# A nanobody against an Acidimicrobiia anti-sigma factor

The target, an anti-sigma factor from an Acidimicrobiia bacterium (possibly a single domain of it): MPDAADSEHAVIRLDLPAHPRYVSAARVVAASLGAEAGLSVDELDDLRLGVGELVATLIDGAGPEARLGLAYTTNADAVTVTGAISGSSRHAEPDDLTRRILSAVTDTYELDGGSFSLTKTRGEF

The starting nanobody (VHH): EVQLVESGGGLVQPGGSLRLSCAASGSISNALRMAWYRQAPGKGRELVAGIDLIGYTDYADSVKGRFTISRDNAKNTLYLQMNSLRPEDTAVYYCAFKLLPPGRGNTIRYWGQGTLVTVSS

Predicted complex (target, then binder):
Amino acid sequence: MPDAADSEHAVIRLDLPAHPRYVSAARVVAASLGAEAGLSVDELDDLRLGVGELVATLIDGAGPEARLGLAYTTNADAVTVTGAISGSSRHAEPDDLTRRILSAVTDTYELDGGSFSLTKTRGEF
Amino acid sequence: EVQLVESGGGLVQPGGSLRLSCAASGSISNALRMAWYRQAPGKGRELVAGIDLIGYTDYADSVKGRFTISRDNAKNTLYLQMNSLRPEDTAVYYCAFKLLPPGRGNTIRYWGQGTLVTVSS
């Protein structure tokens, strides 16, 4: 279930067609905000990977009219990305490899019913 | 343990081209992400270009349109084609692979030793 309160406090919101062409945009925005939050080079790569996997999973099987809504929230040492797909009656499930990647590259994530959340936190200096 | 060896650096005039190679000691088909970073004197290490397992690429704004990352799984090699080089591209260039460890845990990153690129007239 997407968190509407997180969406209202977002630094950046994107409304995109649910199409693989736009996965790179979602990743670039996350990395930019992560850099501002002080994430290391390694943490930024993890963030890119996590966002890419979650967005690709949501888009999988979506019809041509489906939309992807993304909201980015930052604080002093973390980035949170939430996403939700609309206009699709199907919601893909991540496979085991995707789950392993997400567990390895995020501090927390949830993916359920066509929505996700993901947080990456800056490690100690 | 994966070993990475960069080659192809050198001295080149502005506007010139270089092709960097990064040879890996094992198959690169399972790397989650492979990337080139650079570090200029007195600066931190910055991403230049990356390519993910499923083929998504990303580039630093300063190199877009001039640099191209590619991989050749049969040769276990990552490439960076650098065109229209500028003095501000002068740096040590490093390749890095990010692997997903067996079982649970954080990803593991391996770095090469670096190859120097100098762009000067």
């Amino acid at each position: 279930m997407p968190d509407a309160a997180d969406s209202e406090h977002a630094v950046i919101r994107l409304d995109l067609p649910a199409h693989p062409r736009y996965v790179s945009a979602a990743r670039v925005v996350a990395a930019s905000l992560g850099a501002e939050a002080g994430l290391s080079v390694d943490e930024l790569d993890d963030l890119r990977l996590g966002v890419g996997e979650l967005v690709a999973t949501l888009i999988d099987g979506a019809g041509p009219e489906a939309r992807l809504g993304l909201a980015y929230t930052t604080n002093a040492d973390a980035v949170t990305v939430t996403g939700a797909i609309s206009g699709s009656s199907r919601h893909a499930e991540p496979d085991d490899l995707t789950r392993r990647i997400l567990s390895a590259v995020t501090d927390t994530y949830e993916l359920d019913g066509g929505s996700f959340s993901l947080t990456k936190t800056r490690g100690e200096f | 343990e994966v070993q990475l060896v960069e080659s192809g650096g050198g001295l080149v005039q502005p506007g010139g081209s270089l092709r960097l190679s990064c040879a890996a000691s094992g198959s690169i088909s399972n790397a989650l992400r492979m990337a080139w970073y650079r570090q200029a004197p007195g600066k931190g290490r910055e991403l230049v270009a990356g390519i993910d397992l499923i083929g998504y690429t990303d580039y630093a704004d300063s190199v877009k349109g001039r640099f191209t990352i590619s991989r050749d799984n049969a040769k276990n090699t990552l490439y960076l084609q650098m065109n229209s080089l500028r003095p501000e591209d002068t740096a040590v260039y490093y390749c890095a692979f990010k692997l997903l460890p067996p079982g649970r845990g954080n990803t593991i990153r391996y770095w090469g030793q670096g190859t120097l690129v100098t762009v000067s007239s």

The site lay on the target's helices. It combined hydrophobic residues (V23, V41, L49, I101), acidic residues (D42, D45, D46) and arginines (R27, R48, R100). Numbering runs sequentially along each chain and follows no antibody scheme.

All structures and binding effects described here were inferred by computation, not observed. In each round, a script made replacements in the current lead, the best nanobody so far, and the variant was compared with that lead.

## CDR2, CDR3 and the target's arginines

Round 1 made Y56→F/R104→K, which was predicted to stabilize the complex and became the current lead. In CDR2, Y56 had packed against target V23, and F56 also reached target R27. Removing the hydroxyl may have suited this partly nonpolar surface, although the replacements were not tested separately. Neither arginine nor lysine at CDR3 position 104 touched the target steadily.

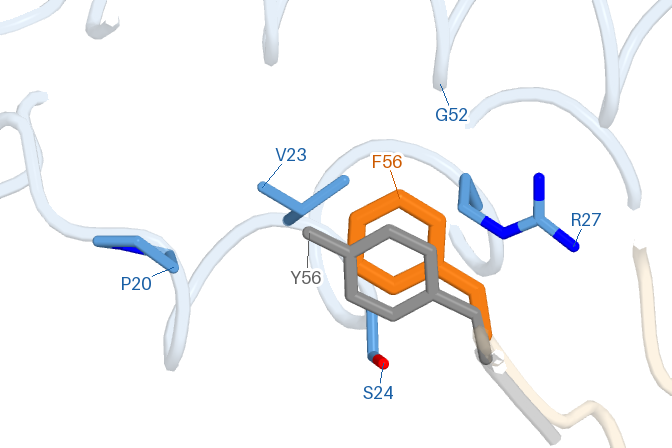
Y56→F near target V23 and R27, with the old side chain in gray, the new one in orange and target residues in blue. Throughout, dashed lines are the polar contacts of just the one model drawn; some don't hold up in repeat predictions, and the text doesn't count them.

In round 2, D52→L/K98→R was expected to reduce affinity sharply. The binder's D52 had formed a salt bridge with target R27 and packed on target L49, while K98 in CDR3 had paired with target D42 and D46. The variant could not be placed reliably. Leucine removed a charge and arginine reshaped one, so either could have been responsible.

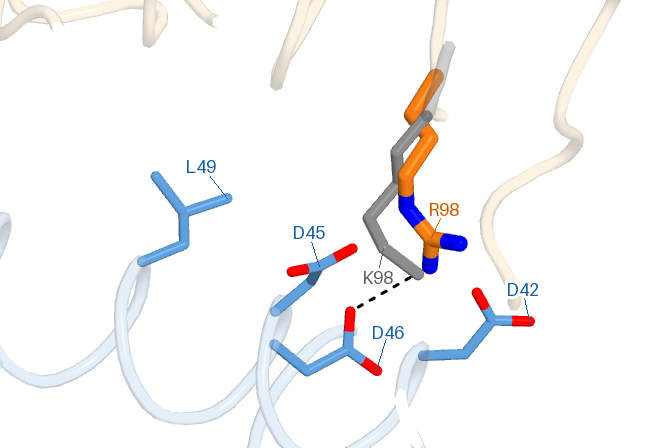
K98→R beside target D42, D45, D46 and L49.

The calculation strongly disfavored L100→Y/P102→T in round 3. In CDR3, L100 had rested against target R100, which P102 only grazed. No dependable binding mode emerged, perhaps because of the bulkier ring, the loss of proline's backbone restraint, or both.

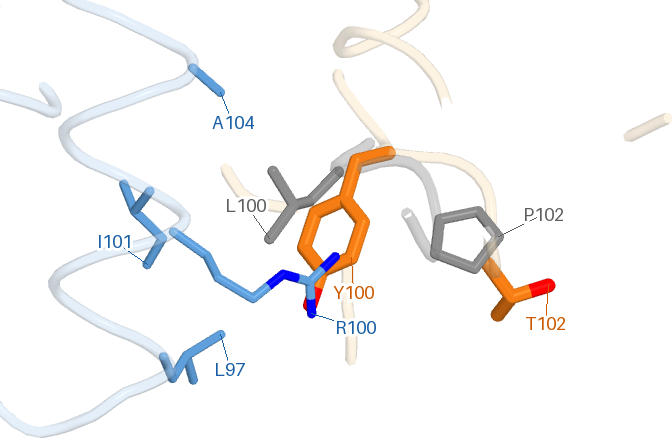
L100→Y/P102→T, overlaid on the earlier design's pose, near target L97, R100, I101 and A104.

Round 4 tried D58→E in CDR2 and was predicted to weaken binding greatly. The aspartate had formed salt bridges with target R27 and R48 and packed against the latter. Glutamate kept the charge, yet the model found no convincing placement, which suggested that side-chain length mattered too.

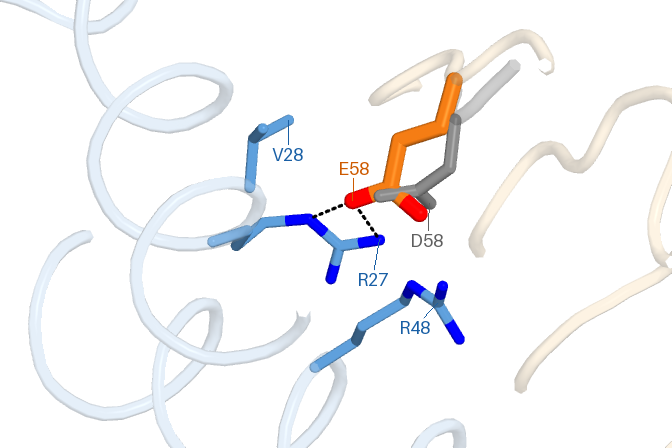
D58→E near target R27, V28 and R48.

L100→F alone, in round 5, was predicted to be very harmful. Leucine had packed on target R100, whereas the phenylalanine variant had no well-defined pose. Together with round 3, this suggested that an aromatic ring fitted poorly against this helix.

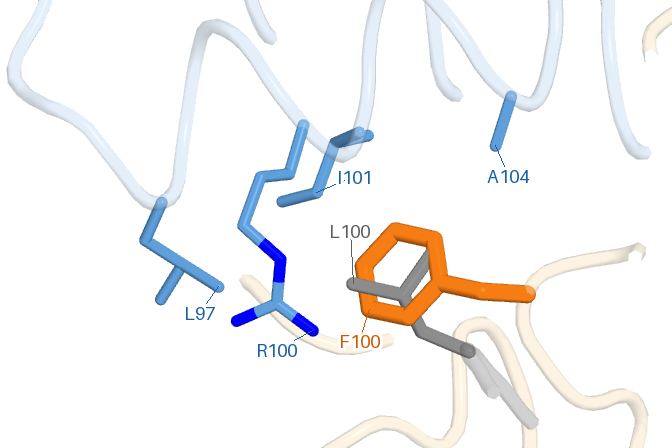
L100→F beside target L97, R100, I101 and A104.

## The loops around the edges of the site

Round 6 introduced L99→F in CDR3, which was expected to enhance affinity and was carried forward. Neither side chain made steady contact with the target. Elsewhere, binder F56 gained packing on target A56, binder L100 reached target A104, and binder K104 made a backbone hydrogen bond to target R100. Binder D58 lost its salt bridge to target R48. The effect was presumably indirect, perhaps through the shape of the loop.

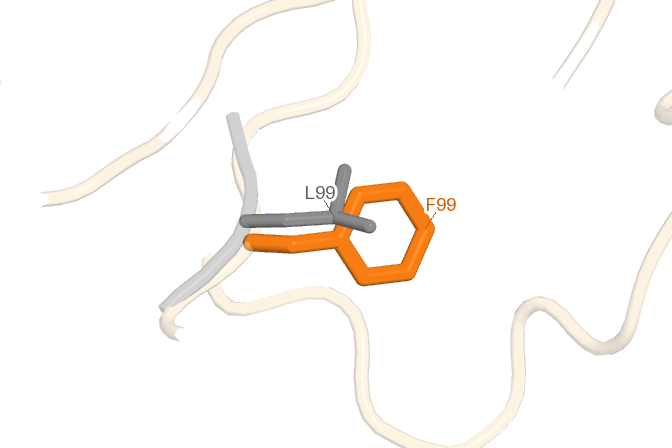
L99→F, with no target residue close enough to be drawn.

Retried on this lead in round 7, D58→E was predicted to destabilize the complex. The binder's aspartate had paired only with target R27, and glutamate reached R48 as well. The contacts therefore did not explain the result, and the added salt bridge was no guarantee of a better design.

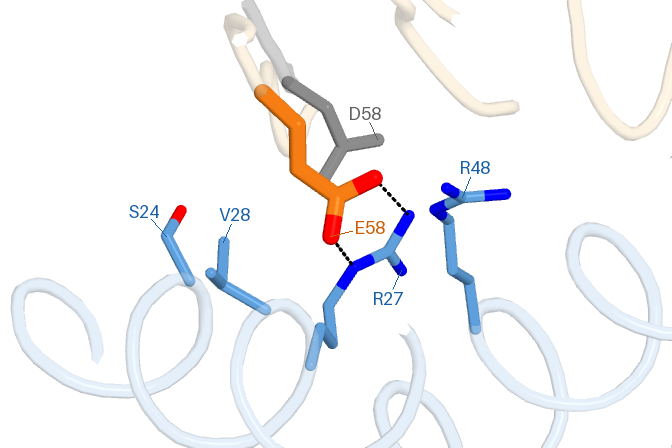
D58→E among target S24, R27, V28 and R48.

F56→S/G103→F, in round 8, was expected to cut affinity severely. Binder F56 had covered target V23, G52 and A56, while G103 in CDR3 had just brushed target R100. The variant had no trustworthy pose. Serine gave up a large nonpolar surface and phenylalanine added bulk at a flexible loop position, but their effects could not be separated.

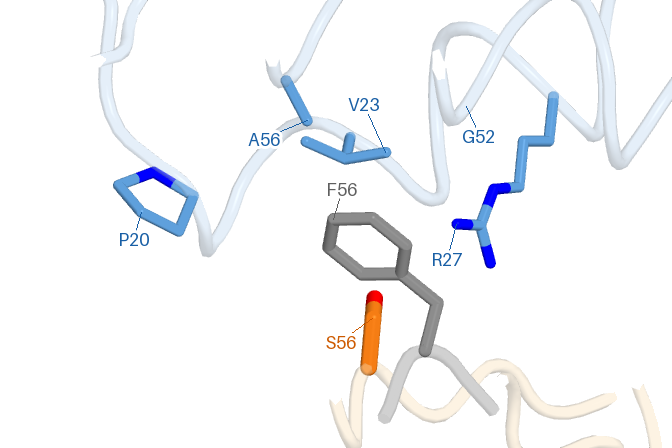
F56→S near target P20, V23, R27, G52 and A56.

Round 9 combined L32→I/K104→R and was favored by the calculation, making it the current lead. In CDR1, isoleucine kept leucine's hydrophobic packing on target L49 and I101. Restoring the binder's original R104 lost the backbone hydrogen bond to target R100. Binder T107 took over from L100 in packing on target A104, and framework L47 met target R48. The interface may have settled differently, but neither replacement could be credited alone.

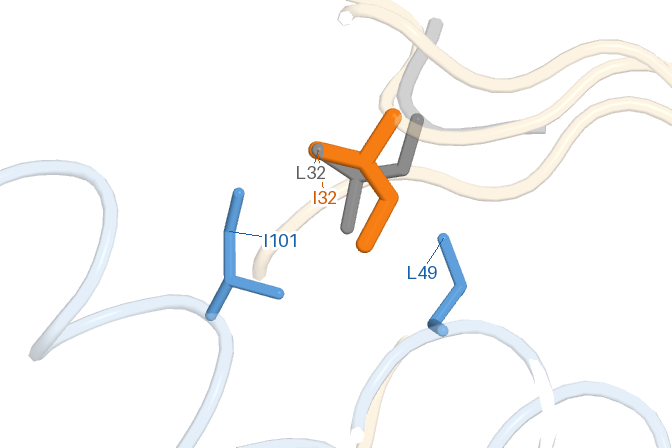
L32→I against target L49 and I101.

## CDR2 beside target V23 and R27

In round 10, D52→G was predicted to destabilize the complex substantially. Glycine made no steady contact, giving up the salt bridge to target R27 and the packing on target L49. Framework Y37 also lost its hydrogen bond to target D45, and binder K98 left target L49 while gaining a salt bridge to D45. This single replacement suggested that D52 helped seat the wider interface.

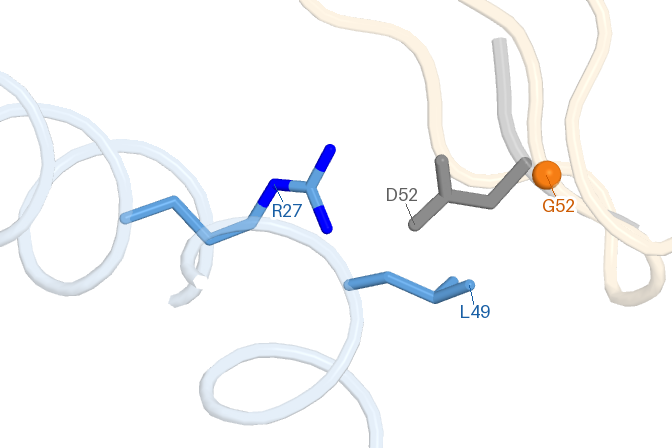
D52→G beside target R27 and L49.

Round 11 tested D52→V/F56→Y, which the calculation heavily disfavored. Binder D52 had engaged target R27 and L49, and binder F56 had lain on target P20, V23 and A56. No reliable complex was modelled. Since the starting nanobody had accommodated Y56, loss of the aspartate was the likelier cause.

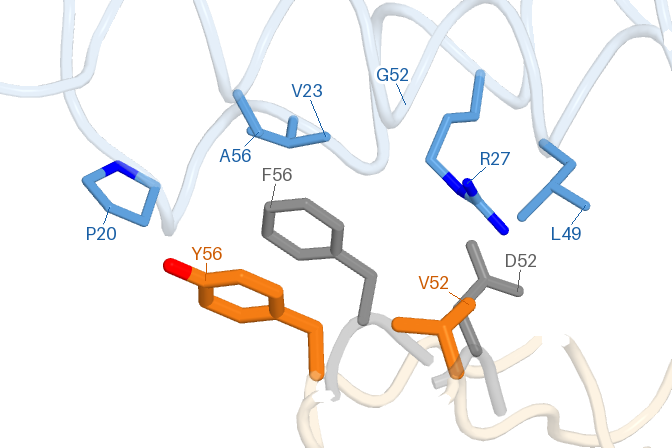
D52→V/F56→Y near target P20, V23, R27, L49 and A56.

F56→L in round 12 was predicted to be harmless but no more helpful, so the lead kept F56. Leucine retained target V23 and exchanged contacts with target P20 and A56 for packing on R27. A sizeable hydrophobic side chain seemed sufficient here, with or without a ring.

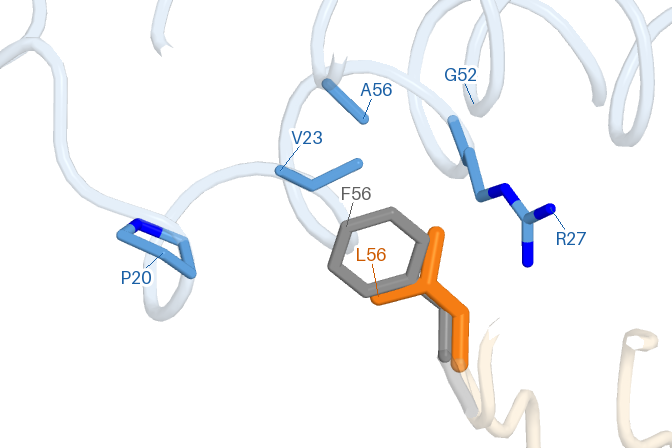
F56→L near target P20, V23, R27 and A56.

## CDR3, the acidic patch and neighboring contacts

Round 13 made L100→I, which was predicted to weaken binding. Isoleucine kept leucine's packing on target R100 and I101 and added target A104. Meanwhile, binder K98 gained a hydrogen bond to the backbone of target D42 but lost its packing on L49. Branching nearer the backbone may have shifted CDR3, though the contacts gave no clear explanation.

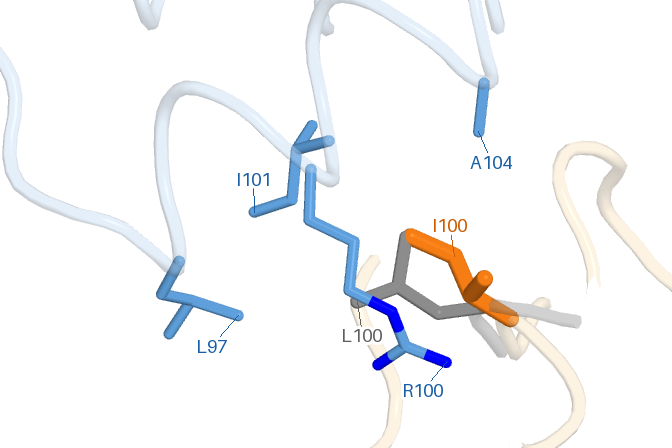
L100→I beside target R100, I101 and A104.

R109→T, in round 14, was predicted to strengthen binding and joined the lead. The CDR3 arginine had packed on target D42 and formed salt bridges with D42 and D45, whereas threonine simply hydrogen-bonded to D42. Binder R33 and K98 already supplied positive charge to this patch, so a short, neutral side chain may have eased crowding among like charges.

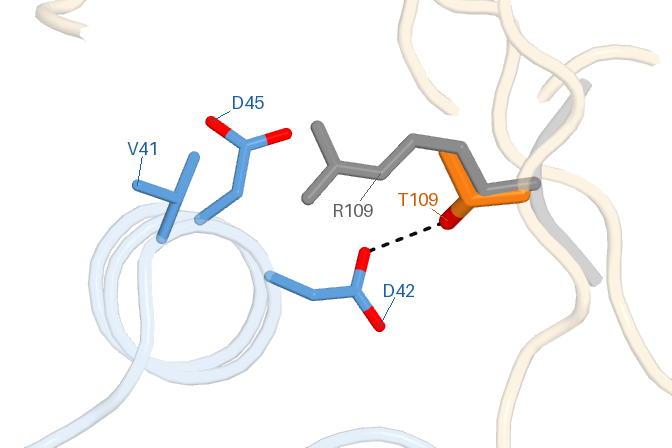
R109→T near target V41, D42 and D45.

For D52→I/P101→I in round 15, a large drop in affinity was expected. Binder D52 had contacted target R27 and L49, and the backbone of binder P101 had hydrogen-bonded to target R100. The variant's placement was unresolved. The lost charge fitted the earlier results at position 52, although removing the proline may also have loosened CDR3.

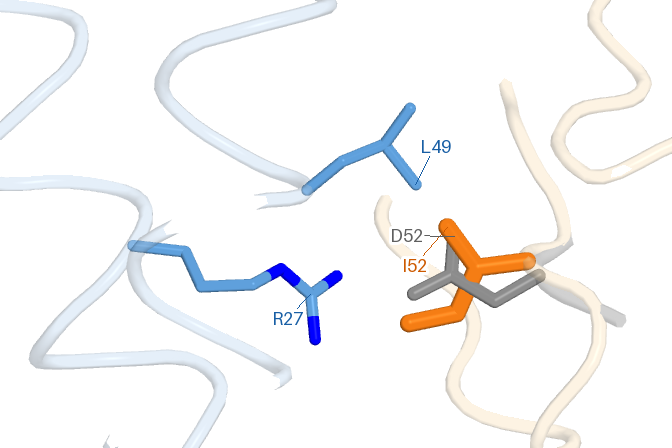
D52→I beside target R27 and L49.

Round 16 brought D52→Y/K98→Y, predicted to be highly harmful. Binder D52 had paired with target R27, and binder K98 with target D42 and D46, while both packed on target L49. With bulky neutral rings replacing these complementary charges, no credible pose was found. The share of each replacement remained unknown.

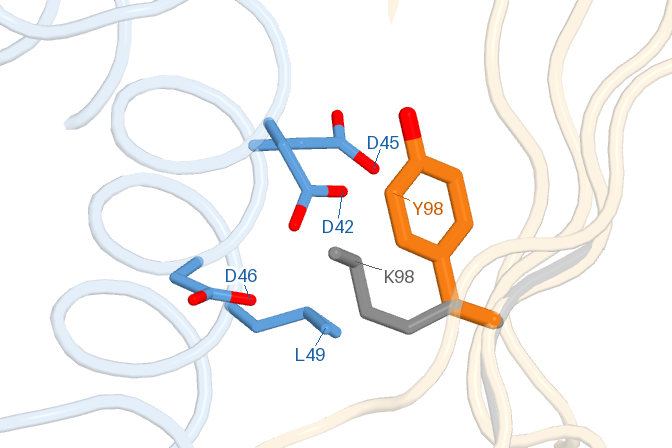
K98→Y, overlaid on the earlier design's pose, near target D42, D45, D46 and L49.

## What the target wants from a binder

The best design overall came from round 14 and differed from the start by L32→I/Y56→F/L99→F/R109→T. It was predicted to bind far more strongly than the starting nanobody, with a confidently modelled interface.

The final sequence: EVQLVESGGGLVQPGGSLRLSCAASGSISNAIRMAWYRQAPGKGRELVAGIDLIGFTDYADSVKGRFTISRDNAKNTLYLQMNSLRPEDTAVYYCAFKFLPPGRGNTITYWGQGTLVTVSS

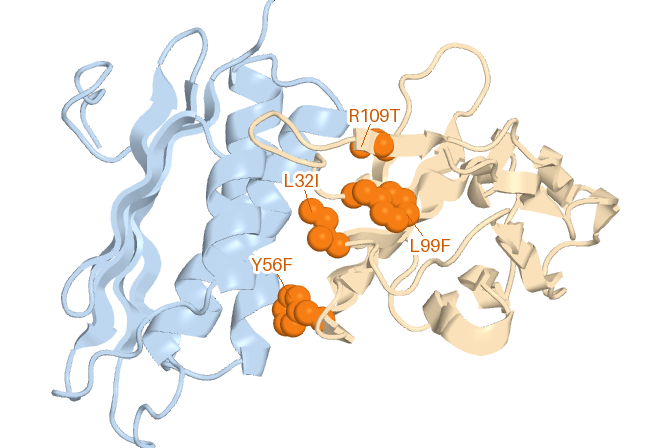
The final complex, with the target in pale blue, the binder in pale orange and side chains that differ from the start as orange spheres.

The predictions favored complementary charges around target L49. Binder D52 and D58 faced target R27, with D58 also reaching R48, while binder R33 and K98 met the target's acidic D42, D45 and D46. Framework Y37 hydrogen-bonded to target D45 and, with W111, covered target V41. R33, Y37 and W111 were never varied, and K98 was changed only alongside D52, so their roles rested mainly on modelled contacts.

Around these charges, the calculation favored an aliphatic residue at binder position 32 for target L49 and I101, phenylalanine or leucine at 56 for target V23, and leucine at 100 for target R100 and I101. It also preferred phenylalanine at 99, away from direct contact, and a small polar threonine at 109 beside target D42.

The predictions argued against losing the binder's D52, lengthening D58 to glutamate, or putting an aromatic ring or isoleucine at position 100. They also cautioned against judging a design by its salt bridges alone, since adding one at position 58 was disfavored and giving them up at 109 was favored.